# Nanobody variants against a Dictyoglomus acyltransferase

The target is the phospholipid/glycerol acyltransferase from Dictyoglomus.

Target sequence: MKRRKYSTKFQFFVYKSIAGVIKVLLKRIYKLEINGLENVPLEGPVIIAPNHRSSLDVLAIAVSLPRPIKALGKVERFKYPLLGRFAQYLGGIPVERGHADLSAVKGGIEVLKRGEILLIFPEGTRLRLEKKDIKPKRGIGYFAAKMKVPVVPTAIIGADCIWPPEKKLPALKGRIKVIFLQPVYYEGEPDRIKEEEFTNKIMSQIEEVLRRESLNHEAN

Starting nanobody, numbered sequentially along the chain: EVQLVESGGGLVQPGGSLRLSCAASGFNISKYFMSWVRQAPGKGLEWIGTINLFGGPFYNPSLKSLVTISRDNSKNTLYLQMNSLRAEDTATYYCAASPFAVSPNTIKGAEYWGQGTTVTVSS

Co-folded model of the target and the binder:
């Protein structure tokens, strides 16, 4: 009897089945719109770097992708059996109050070493690599520099109106849009300042899309 | 001068196995994402798999059960083991190197390519 309850093939089958159901629900209830999926590599390691303002963010991204993801950070717990099972299979890598400890960093590296998708929220993650708090937000830049993997900045629009993180239940109406931007690569040798600049570049690209999409909504 | 040289191709019977080698010179393969790619006659490039900077391989899902990618950093050599070969595996096999992770849709942009080695699977 193994410590794990399920085989890898069974876990993947359950994941795909649940993701399919959730995707249909999000399309029907919240008119989920997915743009830029061609920017996400079909195979191999990649970092998805989204804005984070909703309990739905990880779910919206996960069902938008044809590949499973692992999140760096707390995966939201859900009351509903379908959503709860899906969140369990995402296998979030815990982060203490915006700081990644050494074990969480190693977990994220292992995800990327296996050629899988790692999800990192750029605005909410600090790395504790050298016994003192890292004030600059290096999180995504650290992984990109060390692992030489693409980073796909991702804008999630509308999820915060439906399920802000302070609410226990989602609204009954709303629209969700997920936009995957062109991949960005960290060039050169690892450097704390360049890693912070890279993270800021990712955040700026996301924020520009969020502003554009907000203006388009209001103009309509 | 950077060079990738594939070897180990040839004629093999259906159901057989074959091991290809890719010897690299002019750079250290441990600092690159090393890939195997094949091209069947009259077809486009098909990504087989890639081995990351830390030795972890990832594969084209349709080929995963049939192939194994490994490397020997001391010999600066990449390997492709293929099993249960079929006529449809007849192709020219290339190795490629990229300083960044590659995928099926980005492999064409790899920085270095070998000249290829031909594998023919026939009775």
């Amino acid at each position: 009897m193994k410590r794990r309850k399920y085989s890898t093939k069974f876990q993947f089958f359950v994941y795909k089945s649940i993701a399919g159901v959730i995707k249909v629900l999000l399309k029907r209830i919240y008119k989920l719109e997915i743009n830029g999926l061609e920017n996400v590599p079909l195979e191999g390691p990649v970092i998805i770097a989204p804005n984070h303002r909703s309990s739905l963010d990880v779910l919206a991204i996960a069902v938008s992708l044809p590949r499973p993801i692992k999140a760096l950070g707390k995966v939201e717990r859900f009351k509903y059996p379908l959503l709860g099972r899906f969140a369990q299979y995402l296998g979030g890598i815990p982060v203490e109050r915006g700081h990644a400890d050494l074990s969480a960093v190693k977990g994220g590296i292992e995800v990327l070493k296996r050629g899988e998708i790692l999800l990192i929220f750029p605005e909410g993650t600090r790395l504790r690599l050298e016994k003192k708090d890292i004030k600059p937000k290096r999180g995504i830049g650290y992984f990109a520099a060390k692992m030489k993997v693409p980073v796909v900045p991702t804008a999630i629009i509308g999820a915060d109106c439906i399920w802000p993180p302070e609410k226990k239940l989602p609204a009954l109406k709303g629209r969700i849009k997920v936009i995957f931007l062109q991949p960005v690569y960290y060039e050169g040798e690892p450097d704390r300042i360049k890693e912070e600049e890279f993270t800021n570049k990712i955040m700026s690209q996301i924020e520009e899309v969020l502003r554009r999409e907000s203006l388009n909504h209001e103009a309509n | 001068e950077v060079q990738l040289v594939e070897s180990g191709g040839g004629l093999v019977q259906p159901g057989g196995s074959l091991r290809l080698s890719c010897a690299a010179s002019g750079f250290n393969i441990s600092k690159y994402f090393m890939s195997w790619v094949r091209q069947a006659p009259g077809k486009g490039l098909e990504w087989i798999g890639t081995i990351n900077l830390f030795g972890g391989p990832f594969y084209n899902p349709s080929l995963k059960s049939l192939v194994t990618i490994s490397r020997d950093n001391s010999k600066n050599t990449l390997y492709l083991q293929m099993n249960s070969l079929r006529a449809e595996d007849t192709a020219t096999y290339y190795c490629a190197a990229s300083p960044f992770a590659v995928s099926p849709n980005t492999i064409k942009g790899a920085e270095y390519w070998g000249q290829g080695t031909t594998v023919t699977v026939s009775s």

All structures, and all judgments of whether a mutation helps, harms or preserves binding, are computed rather than measured.

1. F54Y and G56Y, both in CDR2, give a variant that is more likely to bind than the starting design, by the model. Tyr54 lies against the target's helical residues Lys113 and Met147, as Phe54 did. Gly56 only grazed Lys113, whereas Tyr56 rests against it, and elsewhere the binder's Leu53 loses contact with target Lys148. The long hydrocarbon stem of a lysine is a reasonable partner for a ring, so fuller coverage of Lys113 may help, but the effects of the two mutations cannot be separated. Both enter the working design.

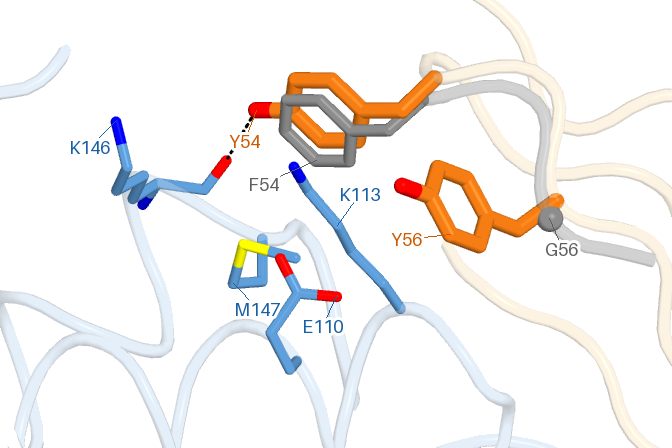
F54Y and G56Y beside target Glu110, Lys113, Lys146 and Met147, with old side chains in gray, new ones in orange and target residues in blue. The close-ups each come from a single predicted structure, whose polar contacts are dashed; the text follows the consensus of the predictions, so the two can differ.

2. F100W and V102Y, in CDR3, make the nanobody far less likely to bind than the working design, according to the model. Before the change, Phe100 lies against target Lys148, Tyr185, Tyr186 and Glu187, while Val102 just brushes target Glu43. The variant cannot be placed on the target with confidence, so there are no new contacts to interpret. Both mutations add bulk, which could crowd the interface or reshape the loop, and either could be responsible. Neither is kept.

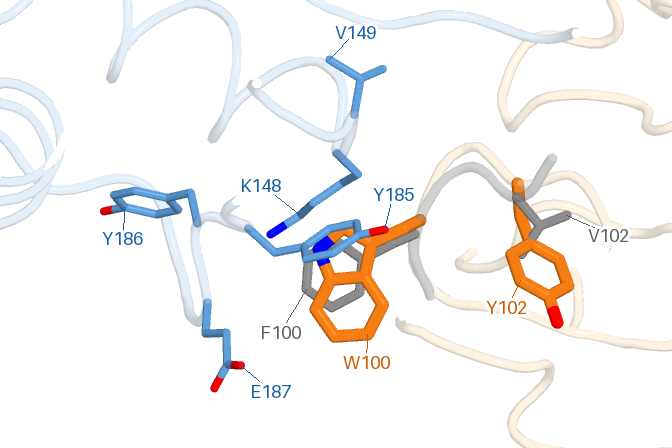
F100W and V102Y laid onto the earlier design's pose, with target Lys148, Val149, Tyr185, Tyr186 and Glu187.

3. With F33Y in CDR1 and Y56Q in CDR2, the model rates binding as more likely. Tyr33 keeps the contact that Phe33 made with target Lys148 and adds a hydrogen bond to the backbone of target Met147, something a phenylalanine side chain cannot do. Gln56 takes over the contact with target Lys113, so that contact does not require a ring. The binder's Leu53 also returns to Lys148. The new hydrogen bond is a plausible source of the gain, though it is not tested alone. The working design takes both mutations.

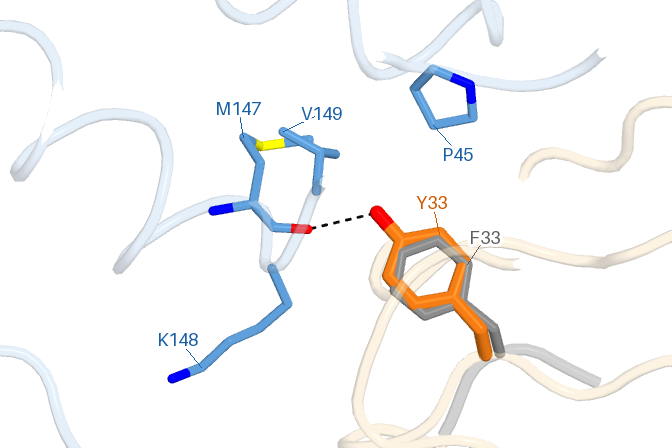
F33Y with target Pro45, Met147, Lys148 and Val149.

4. Y54L in CDR2 and P104V in CDR3 leave the variant far less likely to bind, by the model. In the working design, Tyr54 covers target Lys113 and Met147, and Pro104 sits against target Glu43. No reliable pose emerges after the change. Leucine lacks the broad, flat face of tyrosine, and valine lacks the ring with which proline restrains a backbone, so poorer packing or a looser CDR3 could each contribute. The working design retains Tyr54 and Pro104.

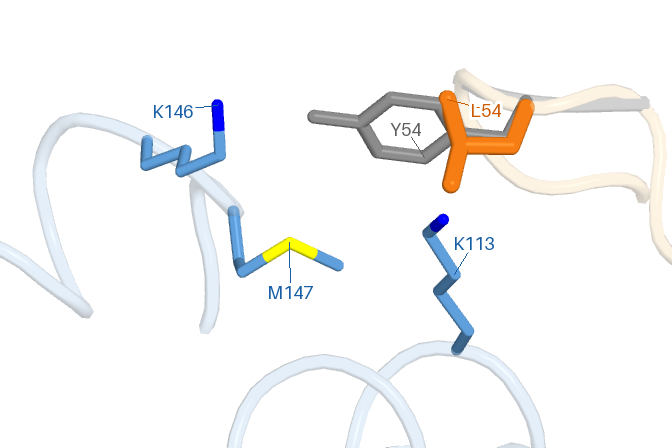
Y54L superimposed on the earlier design's pose, near target Lys113, Lys146 and Met147.

5. F58Y, a single mutation in CDR2, raises the modelled likelihood of binding. Both rings lie on the target's loop residues Gly44, Pro45 and Gly115. Glycine leaves the backbone exposed and proline offers a nonpolar ring, so this surface suits an aromatic side chain. The gain belongs to the added hydroxyl, the only chemical difference, but the contacts are unchanged and do not explain it. Tyr58 is carried forward.

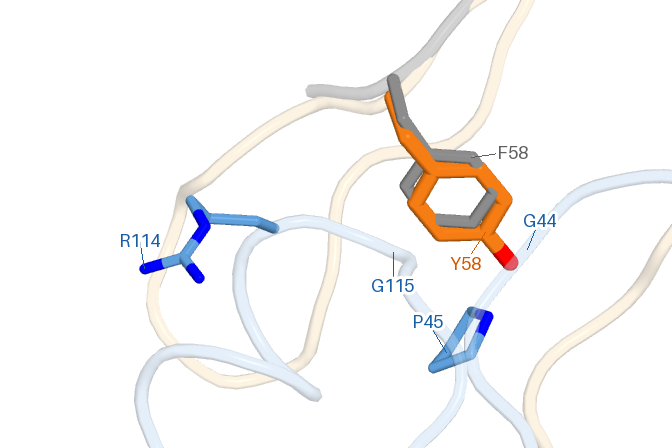
F58Y with target Gly44, Pro45, Arg114 and Gly115.

6. Y33F in CDR1 and F100R in CDR3 produce a variant that the model finds far less likely to bind. The pose shifts, and neither new residue holds a stable contact with the target. Position 33 loses its hydrogen bond to the target's Met147 backbone, and position 100 leaves target Lys148, Tyr185, Tyr186 and Glu187. Earlier designs held their pose with Phe33, which casts suspicion on arginine, whose positive charge would sit near Lys148. That remains an inference from a paired change. Both mutations are dropped.

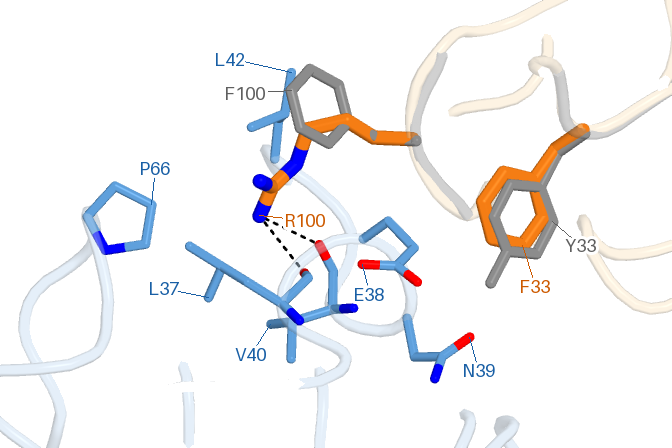
F100R and Y33F, with the old binder laid onto the new pose and target Leu37, Glu38, Asn39, Val40, Leu42 and Pro66 drawn.

7. Y54F and Y58F remove two hydroxyls from CDR2, and binding becomes less likely in the model. Phe54 still meets target Lys113 and Met147. Phe58 stays on target Gly44 and Pro45 but no longer reaches Gly115. The result agrees with variant 5, where tyrosine outperforms phenylalanine at 58, so it does not establish whether the hydroxyl at 54 matters too. The working design keeps both tyrosines.

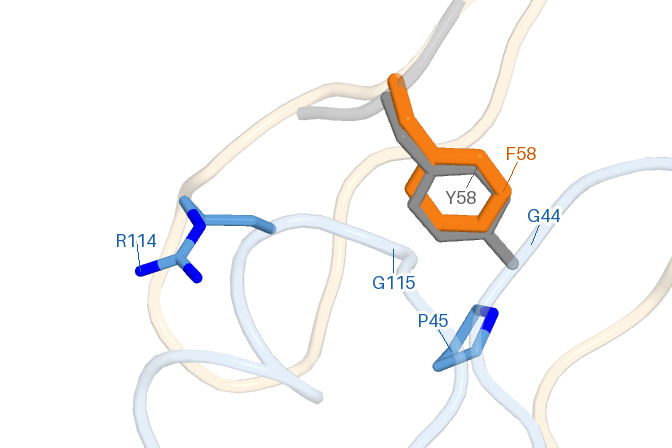
Y58F beside target Gly44, Pro45, Arg114 and Gly115.

8. Q56F and Y58F, again in CDR2, yield a nanobody less likely to bind than the working design, by the model. Phe56 rests on target Lys113 as Gln56 did, and Phe58 keeps target Gly44, Pro45 and Gly115. The binder's Tyr54 even gains a hydrogen bond to the backbone of target Lys146, so the contacts do not account for the decline. Phe58 is the feature shared with variant 7 and is the likelier cause, leaving the effect of Phe56 unresolved. Neither mutation is adopted.

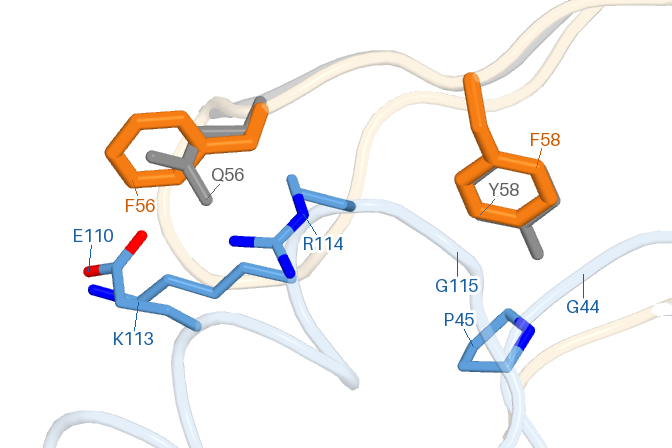
Y58F and Q56F among target Gly44, Pro45, Glu110, Lys113, Arg114 and Gly115.

9. F100D, in CDR3, leaves the predicted likelihood of binding about the same. Asp100 touches target Tyr185 but gives up the phenylalanine's contacts with Lys148, Tyr186 and Glu187. A large ring is therefore dispensable here, despite its broad footprint. One possible reason is that a negative charge near Lys148 offsets the lost packing, although no salt bridge is seen. Phe100 stays in the working design.

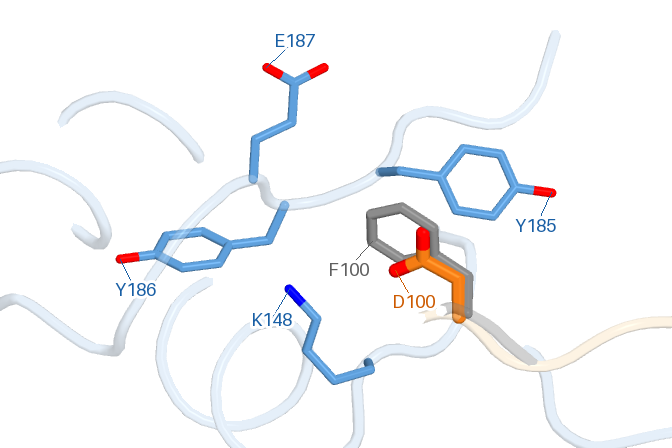
F100D with target Lys148, Tyr185, Tyr186 and Glu187.

10. Y54E in CDR2 and F100M in CDR3 make binding far less likely, as the model judges it. Glu54 keeps target Lys113 but loses Met147, while Met100 keeps target Lys148 and Tyr185 but loses Tyr186 and Glu187. Since position 100 sheds even more contact in variant 9 at no clear cost, Glu54 is the stronger suspect. A carboxylate might be expected to suit a nearby lysine, but it is a poor substitute for a ring against methionine. The working design is unchanged.

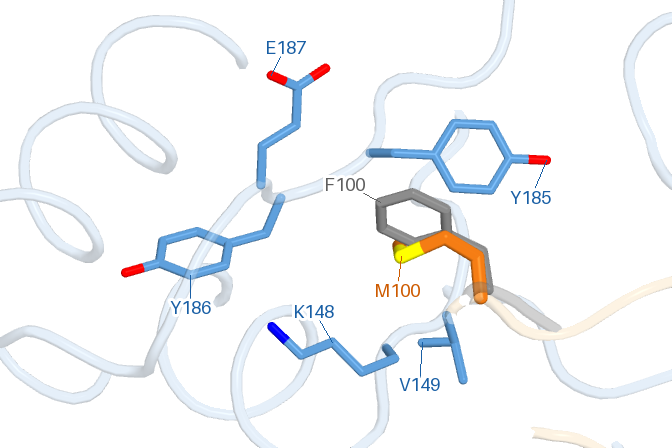
F100M beside target Lys148, Val149, Tyr185, Tyr186 and Glu187.

11. After A101G, in CDR3, the nanobody is less likely to bind, by the model. Gly101 preserves the backbone-to-backbone hydrogen bond with target Lys148, but the alanine's contacts with target Pro45 and Val149 disappear. The methyl group probably fills a small nonpolar space between those residues. Glycine may also make the loop more flexible and so more costly to hold in place. Ala101 is retained.

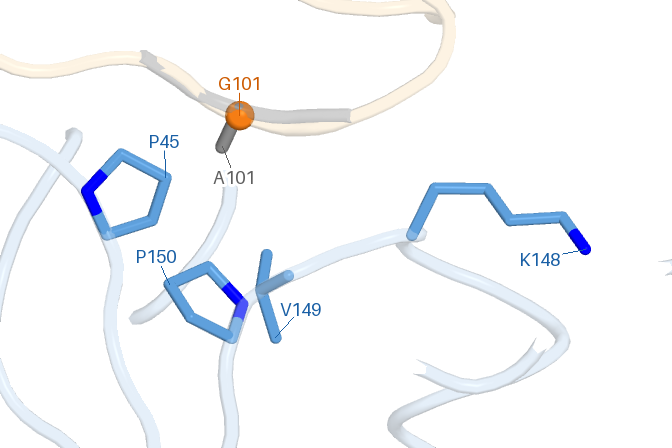
A101G with target Pro45, Lys148, Val149 and Pro150.

12. Y54G, in CDR2, gives a variant that is far less likely to bind in the model's estimate. Where Tyr54 spanned target Lys113 and Met147, Gly54 only skims Lys113. The binder's Asn52 picks up packing against Lys113, while its Phe100 loses target Tyr186 and Glu187, suggesting that the effect spreads beyond CDR2. This single mutation isolates the importance of the side chain at 54, and it fits the poor results of the pairs containing leucine or glutamate there. Tyr54 stays.

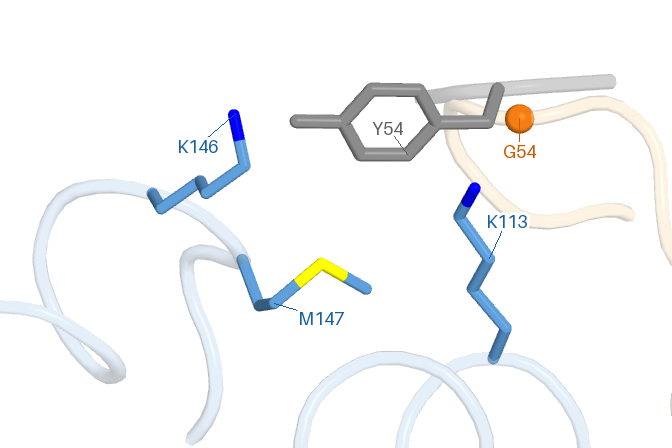
Y54G near target Lys113, Lys146 and Met147.

13. With F100W and N105L, both in CDR3, the variant is about as likely to bind as the working design, by the model. Trp100 lies against target Lys148, Tyr185 and Glu187, and it replaces packing on Tyr186 with a hydrogen bond to that residue's backbone. Asn105 had only a glancing contact with target Leu42, and Leu105 has no lasting contact. The extra hydrogen bond comes with no net gain. Tryptophan appears tolerated at 100, which points toward Tyr102 as the problem in variant 2, although the surrounding sequence differs. Neither mutation is carried forward.

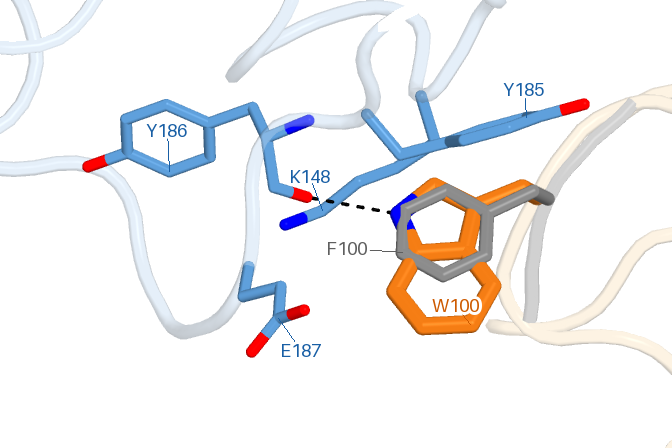
F100W with target Lys148, Tyr185, Tyr186 and Glu187.

14. Y54F in CDR2 and A101T in CDR3 render the nanobody far less likely to bind, according to the model. In the working design, Tyr54 contacts target Lys113 and Met147, and Ala101 fits against target Pro45 and Val149 while bonding to the Lys148 backbone. The variant has no dependable placement on the target. Phe54 supports a pose in both the starting design and variant 7, so threonine is the more probable cause. Its branched, polar side chain may not fit where the two backbones come so close. Both mutations are set aside.

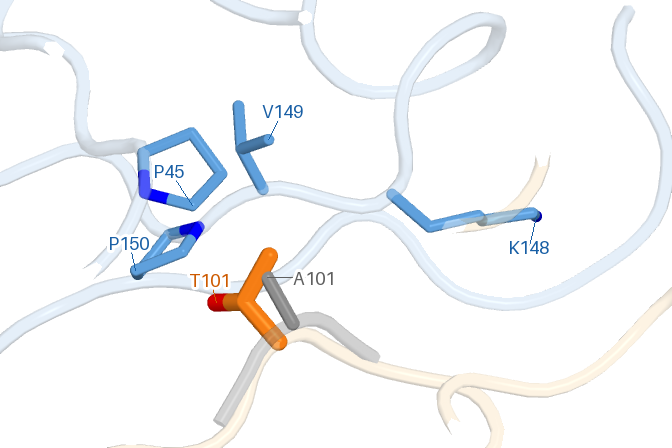
A101T laid onto the earlier design's pose, with target Pro45, Lys148, Val149 and Pro150.

The best design overall is variant 5, which differs from the start by F33Y, F54Y, G56Q and F58Y. By the model, it is far more likely to bind than the starting nanobody, and its interface is predicted with confidence.

Final sequence: EVQLVESGGGLVQPGGSLRLSCAASGFNISKYYMSWVRQAPGKGLEWIGTINLYGQPYYNPSLKSLVTISRDNSKNTLYLQMNSLRAEDTATYYCAASPFAVSPNTIKGAEYWGQGTTVTVSS

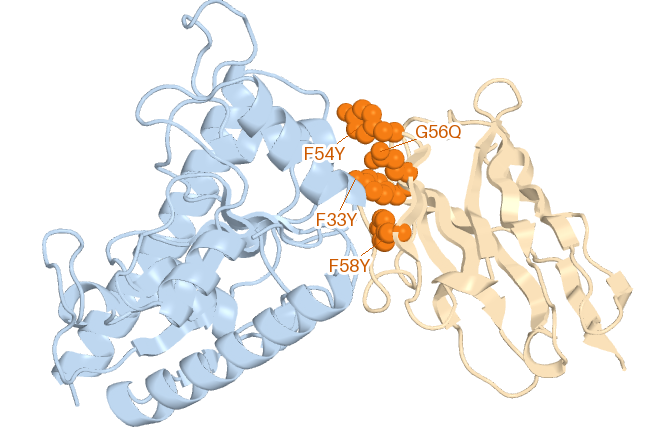
The whole final complex, with the target in pale blue, the binder in pale orange and the side chains that differ from the start as orange spheres.

Against this target, the predictions favor an aromatic CDR2. Binder position 54 does best with a ring spanning target Lys113 and Met147, and position 58 prefers tyrosine to phenylalanine over target Gly44, Pro45 and Gly115. Tyr33, which bonds to the target's Met147 backbone, and Gln56, which rests on Lys113, are favored as a pair. In CDR3, position 101 suits alanine, whose methyl reaches target Pro45 and Val149 while its backbone bonds to Lys148. The binder's Asn52 also bonds to the Lys113 backbone, and its Trp47, Pro61 and Pro104 meet target Glu43, though none of these is tested alone.

Binder position 100 is more permissive, with phenylalanine, aspartate and apparently tryptophan faring alike. The predictions argue most directly against glycine at 54 or 101 and against removing the hydroxyl at 58. On the weaker evidence of paired mutations, they also discourage leucine or glutamate at 54, arginine at 100, threonine at 101 and tyrosine at 102.